# Notebook: an antibody Fv against a MarR family regulator

The target was a DNA-binding transcriptional regulator of the MarR family from Variovorax, possibly shown as a single domain. MarR proteins are bacterial regulators that typically control genes by binding DNA.

Target sequence: MRLTDMSFLEGTIGYSIRRAQMAVFQDIYKAFGDKALTLVQFSAMAVTADNPEITQAELAELLAVERPRIVPILNKLEELGIAQRLVCDTDKRNRRIVLTPKGHKLLAELKRRFALHEHRLAQLLGAEHKKLLKMLHKVSELGVGMAGDEVD

The binder was an antibody Fv with a heavy and a light variable domain, each numbered sequentially along its own chain.

Starting design, heavy then light: VH: EVKLVESGGGLVKPGGSLKLSCAASGFTFSDYYMSWVRQTPEKRLEWVVSINTNGYKEYLDSVKGRFTVSRDNARNILYLQMTSLRSEDTAMYFCARGTRLSPFSGRVMDVWGAGTSVTVSS VL: DVLMTQTPLSLPVSLGDQASISCRSSQTSLIIYLFLNVDWFLQKPGQSPKLLIYKDDDRFSGVPDRFSGSGSGTDFTLKISRVEAEDLGVYYCFQSLEYPPTFGGGTKLEIK

The site combined helical surface with loops. One part ran from Asp50 to Leu62, with Arg96 close by; the other lay between Lys111 and Asp152. It offered nonpolar patches at Leu62 and Ala115, acids such as Glu58 and Glu150, and bases such as Lys130 and Lys134. Every structure and every gain, loss or tie below was computed, not measured.

## 1. Heavy Pro103Ile + Phe104Tyr + Asp110Gly

All three substitutions fell in CDR-H3. In the starting design, heavy Pro103 packed against target Leu62 and heavy Phe104 against target Ser140, while heavy Asp110 had no steady contact.

It was this triple substitution whose consequences for binding were reported here: predicted binding improved, and the design became the baseline. Heavy Ile103 stayed on Leu62, heavy Tyr104 only grazed His137, and Gly110 remained without contact. Light Tyr54 and Phe60 now reached Val151, and Phe60 also Asp152. Isoleucine's larger nonpolar surface may have suited Leu62, but the three contributions cannot be separated.

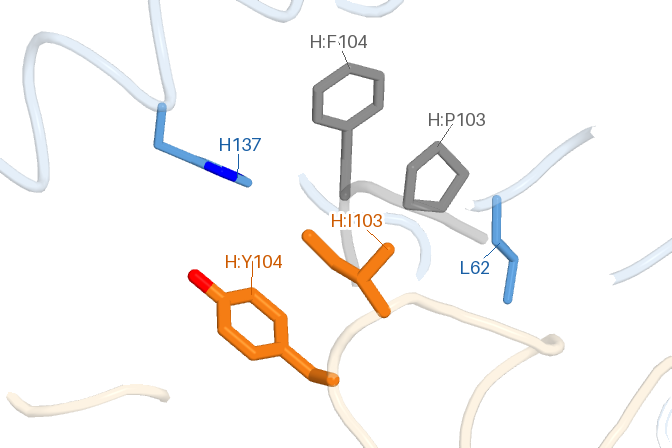
Heavy Pro103Ile and Phe104Tyr near target Leu62 and His137, with old side chains gray, new ones orange and target residues blue. In every panel, a dashed line is a polar contact in that particular model; the text counts only contacts that most of the models share.

## 2. Heavy Asn52Tyr + Asn54Glu + light Leu97Lys

Two substitutions changed CDR-H2 and one CDR-L3. In the baseline, the side chain of heavy Asn52 hydrogen-bonded to the backbone of target Pro52. Heavy Asn54 packed on Glu53 and Arg96 and hydrogen-bonded to Glu58 and Arg96. Light Leu97 had no steady contact.

With these substitutions in place, the binder was predicted to underperform the baseline, which was kept. Heavy Tyr52 packed on Pro52 without the former hydrogen bond. Heavy Glu54 formed a salt bridge with Arg96 but lost its bond to Glu58, and light Lys97 still touched nothing steadily. Heavy Arg97 gained a salt bridge with Asp152, and light Ile31 a contact with Lys111. The acid probably suited Arg96 better than it suited Glu58, itself an acid.

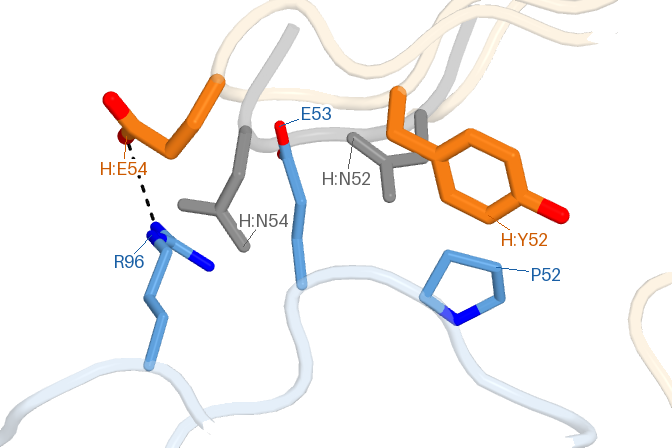
Heavy Asn52Tyr and Asn54Glu beside target Pro52, Glu53 and Arg96.

## 3. Heavy Ser105Asn + light Leu34Phe + Asp56Gln

Heavy Ser105, in CDR-H3, brushed target Asp50. Light Leu34, in CDR-L1, packed among Ala115, Glu118 and His119. Light Asp56, in CDR-L2, held a salt bridge with Lys130.

The combination was a large predicted loss for binding, and the baseline stood. The model gave no trustworthy placement, so no new contacts could be read. Glutamine carries no charge to pair with Lys130, which may have contributed, but the trio left the main cause open.

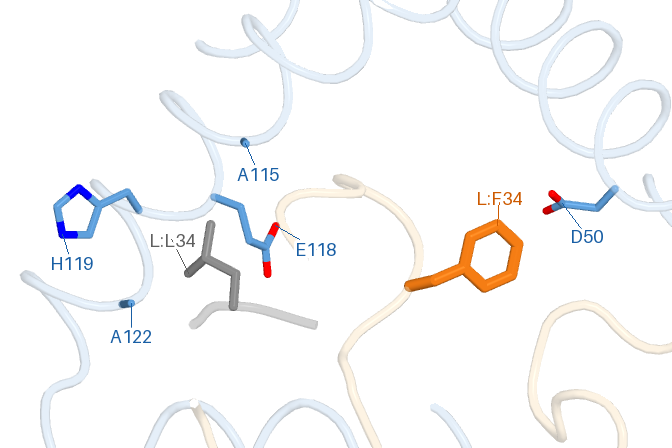
Light Leu34Phe drawn with target Asp50, Ala115, Glu118, His119 and Ala122.

## 4. Heavy Ser105Tyr + light Leu36Val + Phe60Tyr

Heavy Ser105 was again the light touch on Asp50. Light Leu36, in CDR-L1, skimmed Lys130, and light Phe60, in CDR-L2, packed on Val151 and Asp152.

Mutant heavy Ser105Tyr + light Leu36Val + Phe60Tyr; predicted target binding was greatly diminished, and the baseline was unchanged. Heavy Tyr105 packed on Glu150, light Val36 still skimmed Lys130, and light Tyr60 kept Val151 but not Asp152. Light Ser72 also lost its contact with Lys130. These modest shifts do not explain so large a fall.

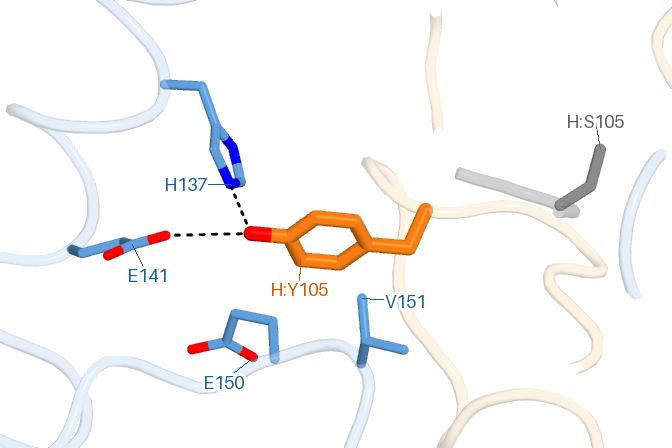
Heavy Ser105Tyr with target His137, Glu141, Glu150 and Val151.

## 5. Heavy Leu101Phe + light Ile31Asn

Heavy Leu101, in CDR-H3, packed among target Asn51, Ile54, Glu58 and Leu62. Light Ile31, in CDR-L1, made only slight contact with Lys111 and Ala115.

It was this pair whose consequences for binding were reported here: predicted binding worsened severely, and the baseline was retained. No dependable pose emerged to show where the new side chains went. Phenylalanine is bulkier than leucine and may not have fitted the same space, though the light-chain change could also have mattered.

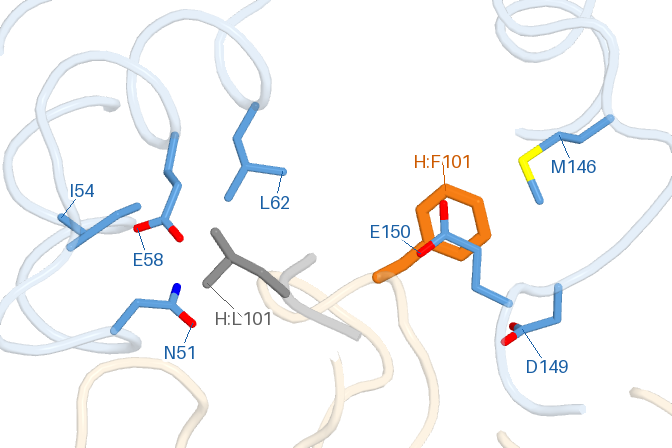
Heavy Leu101Phe with target Asn51, Ile54, Glu58, Leu62, Met146, Asp149 and Glu150.

## 6. Light Leu34Phe

This design tested one CDR-L1 substitution from design 3 by itself. Light Leu34 packed against Ala115, Glu118 and His119 in the baseline.

With light Leu34Phe in place, the binder was predicted to fall far behind the baseline, which went forward unaltered. Again the model could not place the complex reliably. This single substitution was enough for a large predicted loss, so it could account for much of the drop in design 3. The larger aromatic ring was probably too big for the space leucine filled.

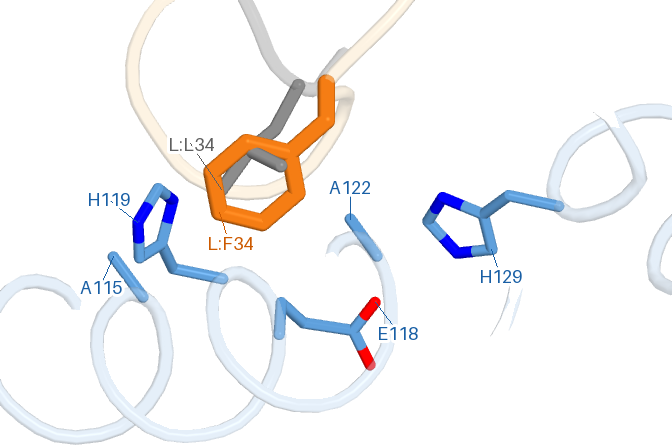
Light Leu34Phe with target Ala115, Glu118, His119, Ala122 and His129.

## 7. Heavy Asn52Ala + Arg97Leu

Both baseline residues used their side chains to hydrogen-bond to target backbone: heavy Asn52, in CDR-H2, to Pro52, and heavy Arg97, in CDR-H3, to Val151.

The double substitution was a large predicted loss for binding, and the baseline remained in place. The computed pose was too uncertain to yield contacts. Neither alanine nor leucine has a side chain that can hydrogen-bond, a likely reason for the fall, but the pair did not show which loss mattered more.

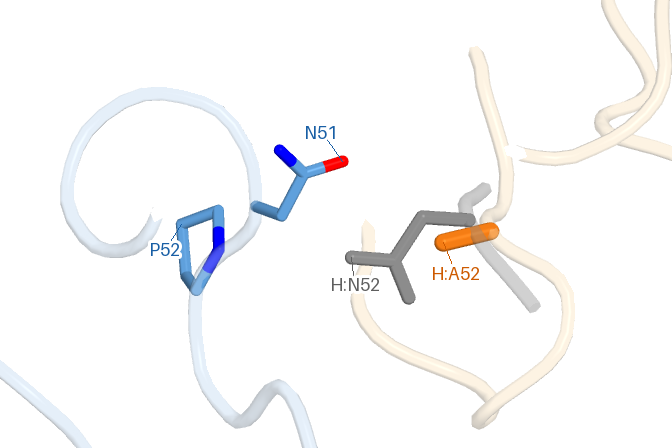
Heavy Asn52Ala with target Asn51 and Pro52.

## 8. Heavy Leu101Ala

Here heavy Leu101 was changed alone. Its baseline neighbors were target Asn51, Ile54, Glu58 and Leu62.

Mutant heavy Leu101Ala; predicted target binding was greatly diminished, and the baseline was not replaced. No reliable placement was obtained. Alanine is nonpolar but much smaller, so it probably left much of the leucine's contact surface unfilled.

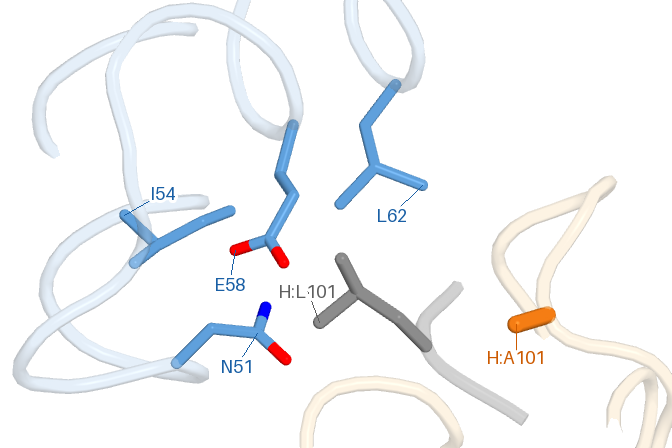
Heavy Leu101Ala with target Asn51, Ile54, Glu58 and Leu62.

## 9. Heavy Asn54Tyr + Leu101Ile + light Asp56Thr

Heavy Asn54 made its hydrogen bonds to Glu58 and Arg96 and packed on Glu53 and Arg96. Heavy Leu101 sat among Asn51, Ile54, Glu58 and Leu62, and light Asp56 paired with Lys130.

It was this triple substitution whose consequences for binding were reported here: predicted binding worsened by a wide margin, leaving the baseline as it was. The new contacts could not be resolved with confidence. Threonine is uncharged and could not replace the salt bridge to Lys130, one plausible contributor among three.

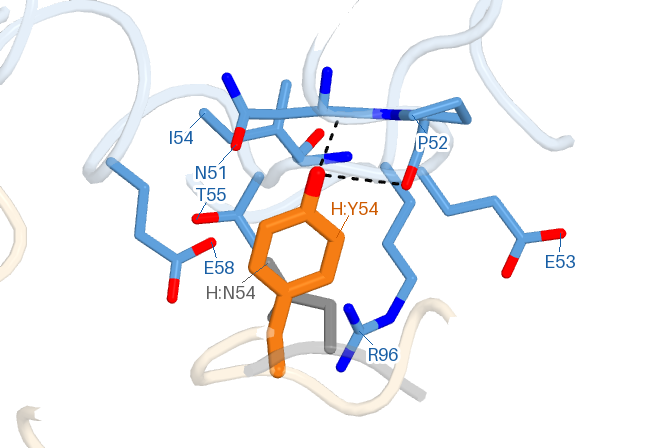
Heavy Asn54Tyr with target Asn51, Pro52, Glu53, Ile54, Thr55, Glu58 and Arg96.

## 10. Heavy Leu101Asn + Tyr104Asp + light Asp57Leu

Heavy Leu101 held the same nonpolar-rich position as before. Heavy Tyr104, also in CDR-H3, grazed His137, while light Asp57, in CDR-L2, packed on Lys134 and formed a salt bridge with it.

With these substitutions in place, the binder was predicted to perform far below the baseline, which was carried on. The model offered no firm pose. Leucine at light 57 could not maintain the charge pairing with Lys134, a likely cost, though its share could not be isolated.

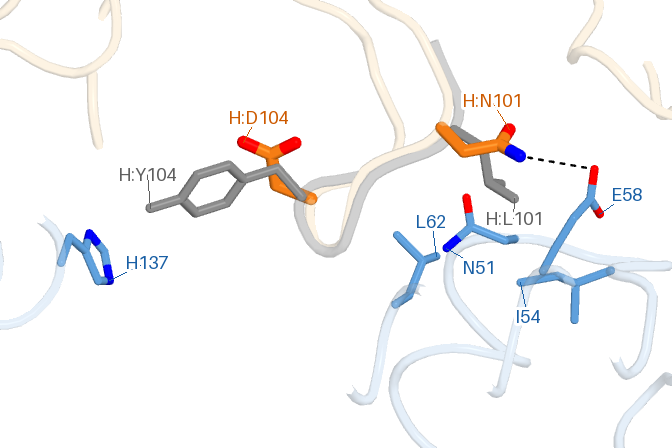
Heavy Leu101Asn and Tyr104Asp with target Asn51, Ile54, Glu58, Leu62 and His137.

## 11. Heavy Asn54Arg + Ile103Leu

Heavy Asn54 had its packing and hydrogen bonds around Glu53, Glu58 and Arg96. Heavy Ile103, in CDR-H3, packed on Leu62.

The pair was a predicted loss for binding, and the baseline held its place. Heavy Arg54 packed on Glu53 but lay close to Arg96, a like charge. Heavy Leu103 packed on Val47 instead of Leu62, and heavy Arg97 gained a salt bridge with Asp152. Repulsion between the two arginines probably hurt, although the change at 103 may have contributed.

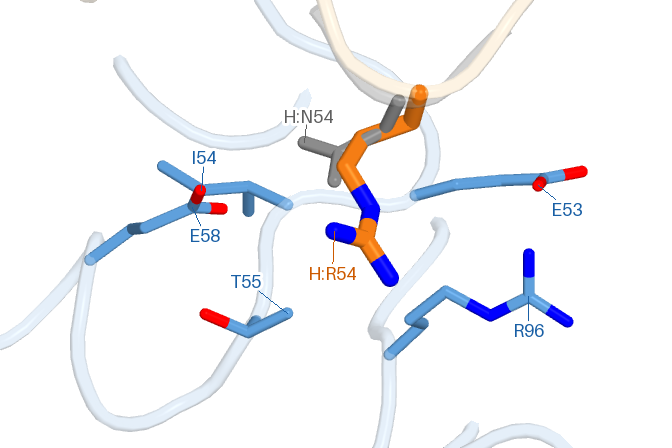
Heavy Asn54Arg with target Glu53, Ile54, Thr55, Glu58 and Arg96.

## 12. Heavy Tyr33Asn + light Leu30Tyr

Heavy Tyr33, in CDR-H1, had no steady target contact in the baseline. Light Leu30, in CDR-L1, packed on Ala115 and His119.

Mutant heavy Tyr33Asn + light Leu30Tyr; predicted target binding was greatly diminished, and the baseline persisted. No trustworthy arrangement was available for comparison. Tyrosine is larger and more polar than leucine and may have been a poor match beside Ala115, but the effects were not separated.

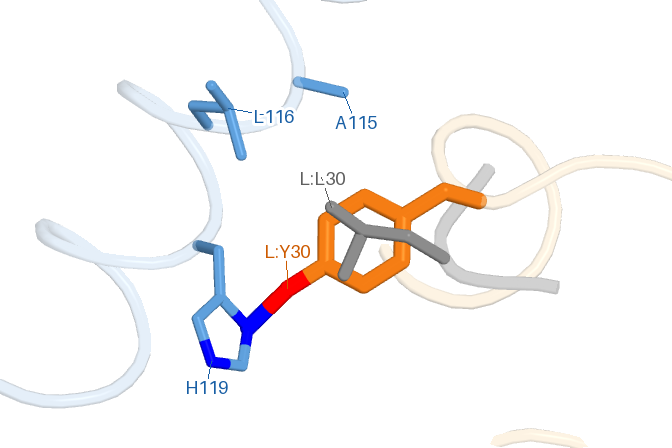
Light Leu30Tyr with target Ala115, Leu116 and His119.

## 13. Heavy Val108Phe + light Lys55Arg

Heavy Val108, in CDR-H3, packed on target Val151. Light Lys55, in CDR-L2, lightly touched Lys134 and His137.

It was this pair whose consequences for binding were reported here: predicted binding improved, and the design became the new baseline. Heavy Phe108 still packed on Val151, whereas light Arg55 had no steady contact. Light Asp56 added packing on Lys130, while light Phe60 lost Asp152 and light Ser72 lost Lys130. These mixed changes do not clearly explain the gain.

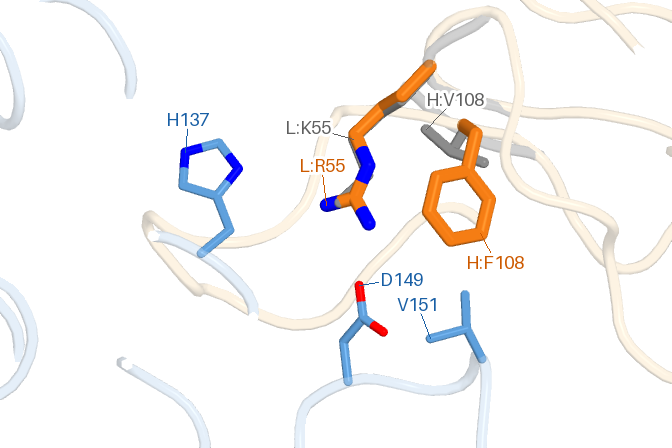
Heavy Val108Phe and light Lys55Arg with target His137, Asp149 and Val151.

## 14. Heavy Phe108Pro

The same CDR-H3 position was changed again, this time alone, from the phenylalanine that packed on Val151.

With heavy Phe108Pro in place, the binder was predicted to outperform the baseline and took over that role. Heavy Pro108 also packed on Val151. Heavy Tyr33 gained a side-chain hydrogen bond to the backbone of Asp50, and heavy Thr99 packed on Glu150 and Val151; heavy Asn54 lost its packing on Arg96. Proline is smaller than phenylalanine but still nonpolar, which may have preserved the Val151 contact while allowing the others.

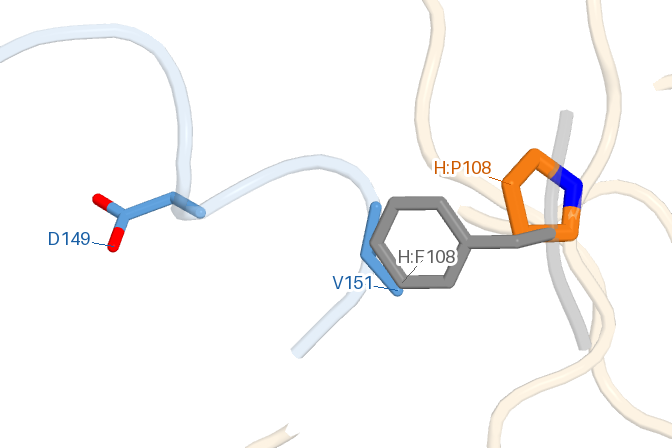
Heavy Phe108Pro with target Asp149 and Val151.

## 15. Heavy Asn52Val

Heavy Asn52, in CDR-H2, was changed alone. Its side chain hydrogen-bonded to the backbone of target Pro52.

The substitution was a large predicted loss for binding, and the baseline stayed. The pose was too uncertain to show what valine touched. Valine's nonpolar side chain cannot supply the lost hydrogen bond, the likeliest reason for the fall.

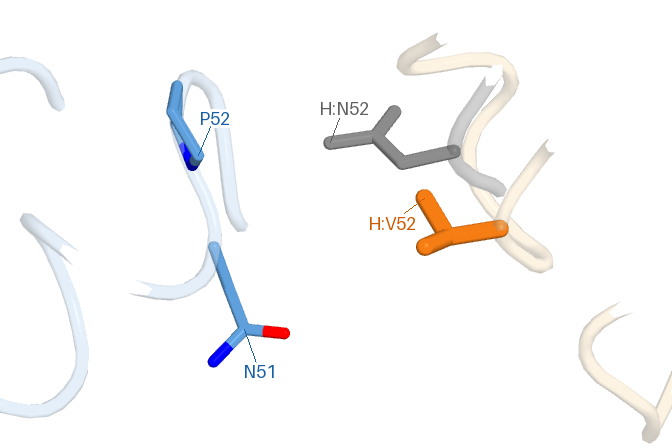
Heavy Asn52Val with target Asn51 and Pro52.

## The best design

The best design overall was the one from design 14. Relative to the start, it carried heavy Pro103Ile, Phe104Tyr, Val108Pro and Asp110Gly, plus light Lys55Arg. It was predicted to bind far better than the start, with moderate confidence in its modelled interface. In that model, light Arg55 formed a salt bridge with target Glu150.

Final design, heavy then light: VH: EVKLVESGGGLVKPGGSLKLSCAASGFTFSDYYMSWVRQTPEKRLEWVVSINTNGYKEYLDSVKGRFTVSRDNARNILYLQMTSLRSEDTAMYFCARGTRLSIYSGRPMGVWGAGTSVTVSS VL: DVLMTQTPLSLPVSLGDQASISCRSSQTSLIIYLFLNVDWFLQKPGQSPKLLIYRDDDRFSGVPDRFSGSGSGTDFTLKISRVEAEDLGVYYCFQSLEYPPTFGGGTKLEIK

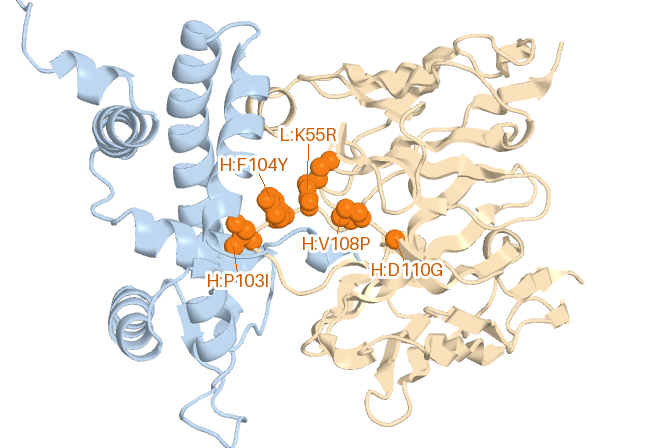
The whole final complex, with the target pale blue, the binder pale orange and the side chains that differ from the start as orange spheres.

## What this target wants from a binder

The predictions favor leucine at heavy 101, facing Asn51, Ile54, Glu58 and Leu62. Alanine alone was a large loss; phenylalanine, isoleucine and asparagine also fell far, though in combinations. Leucine is likewise favored at light 34, beside Ala115, where phenylalanine alone failed badly. Light Leu30 seems worth keeping, on weaker evidence.

Heavy 52 wants a side chain that can hydrogen-bond to the backbone of Pro52. Valine alone was strongly disfavored, and alanine and tyrosine also lost in company. At heavy 54, a neutral, polar asparagine serves a spot between Glu58 and Arg96; glutamate, arginine and tyrosine all accompanied losses, but never alone.

Acids at light 56, 57 and 58 suit Lys130 and Lys134. Uncharged replacements at 56 and 57 appeared only in failing combinations, and 58 was not tested, so that advice rests mainly on charge. Small, nonpolar proline is favored at heavy 108 against Val151, and isoleucine at heavy 103 against Leu62, the latter less certainly. Overall, the predictions advise against resizing the buried leucines, removing the hydrogen bond at heavy 52, or placing a positive charge near Arg96.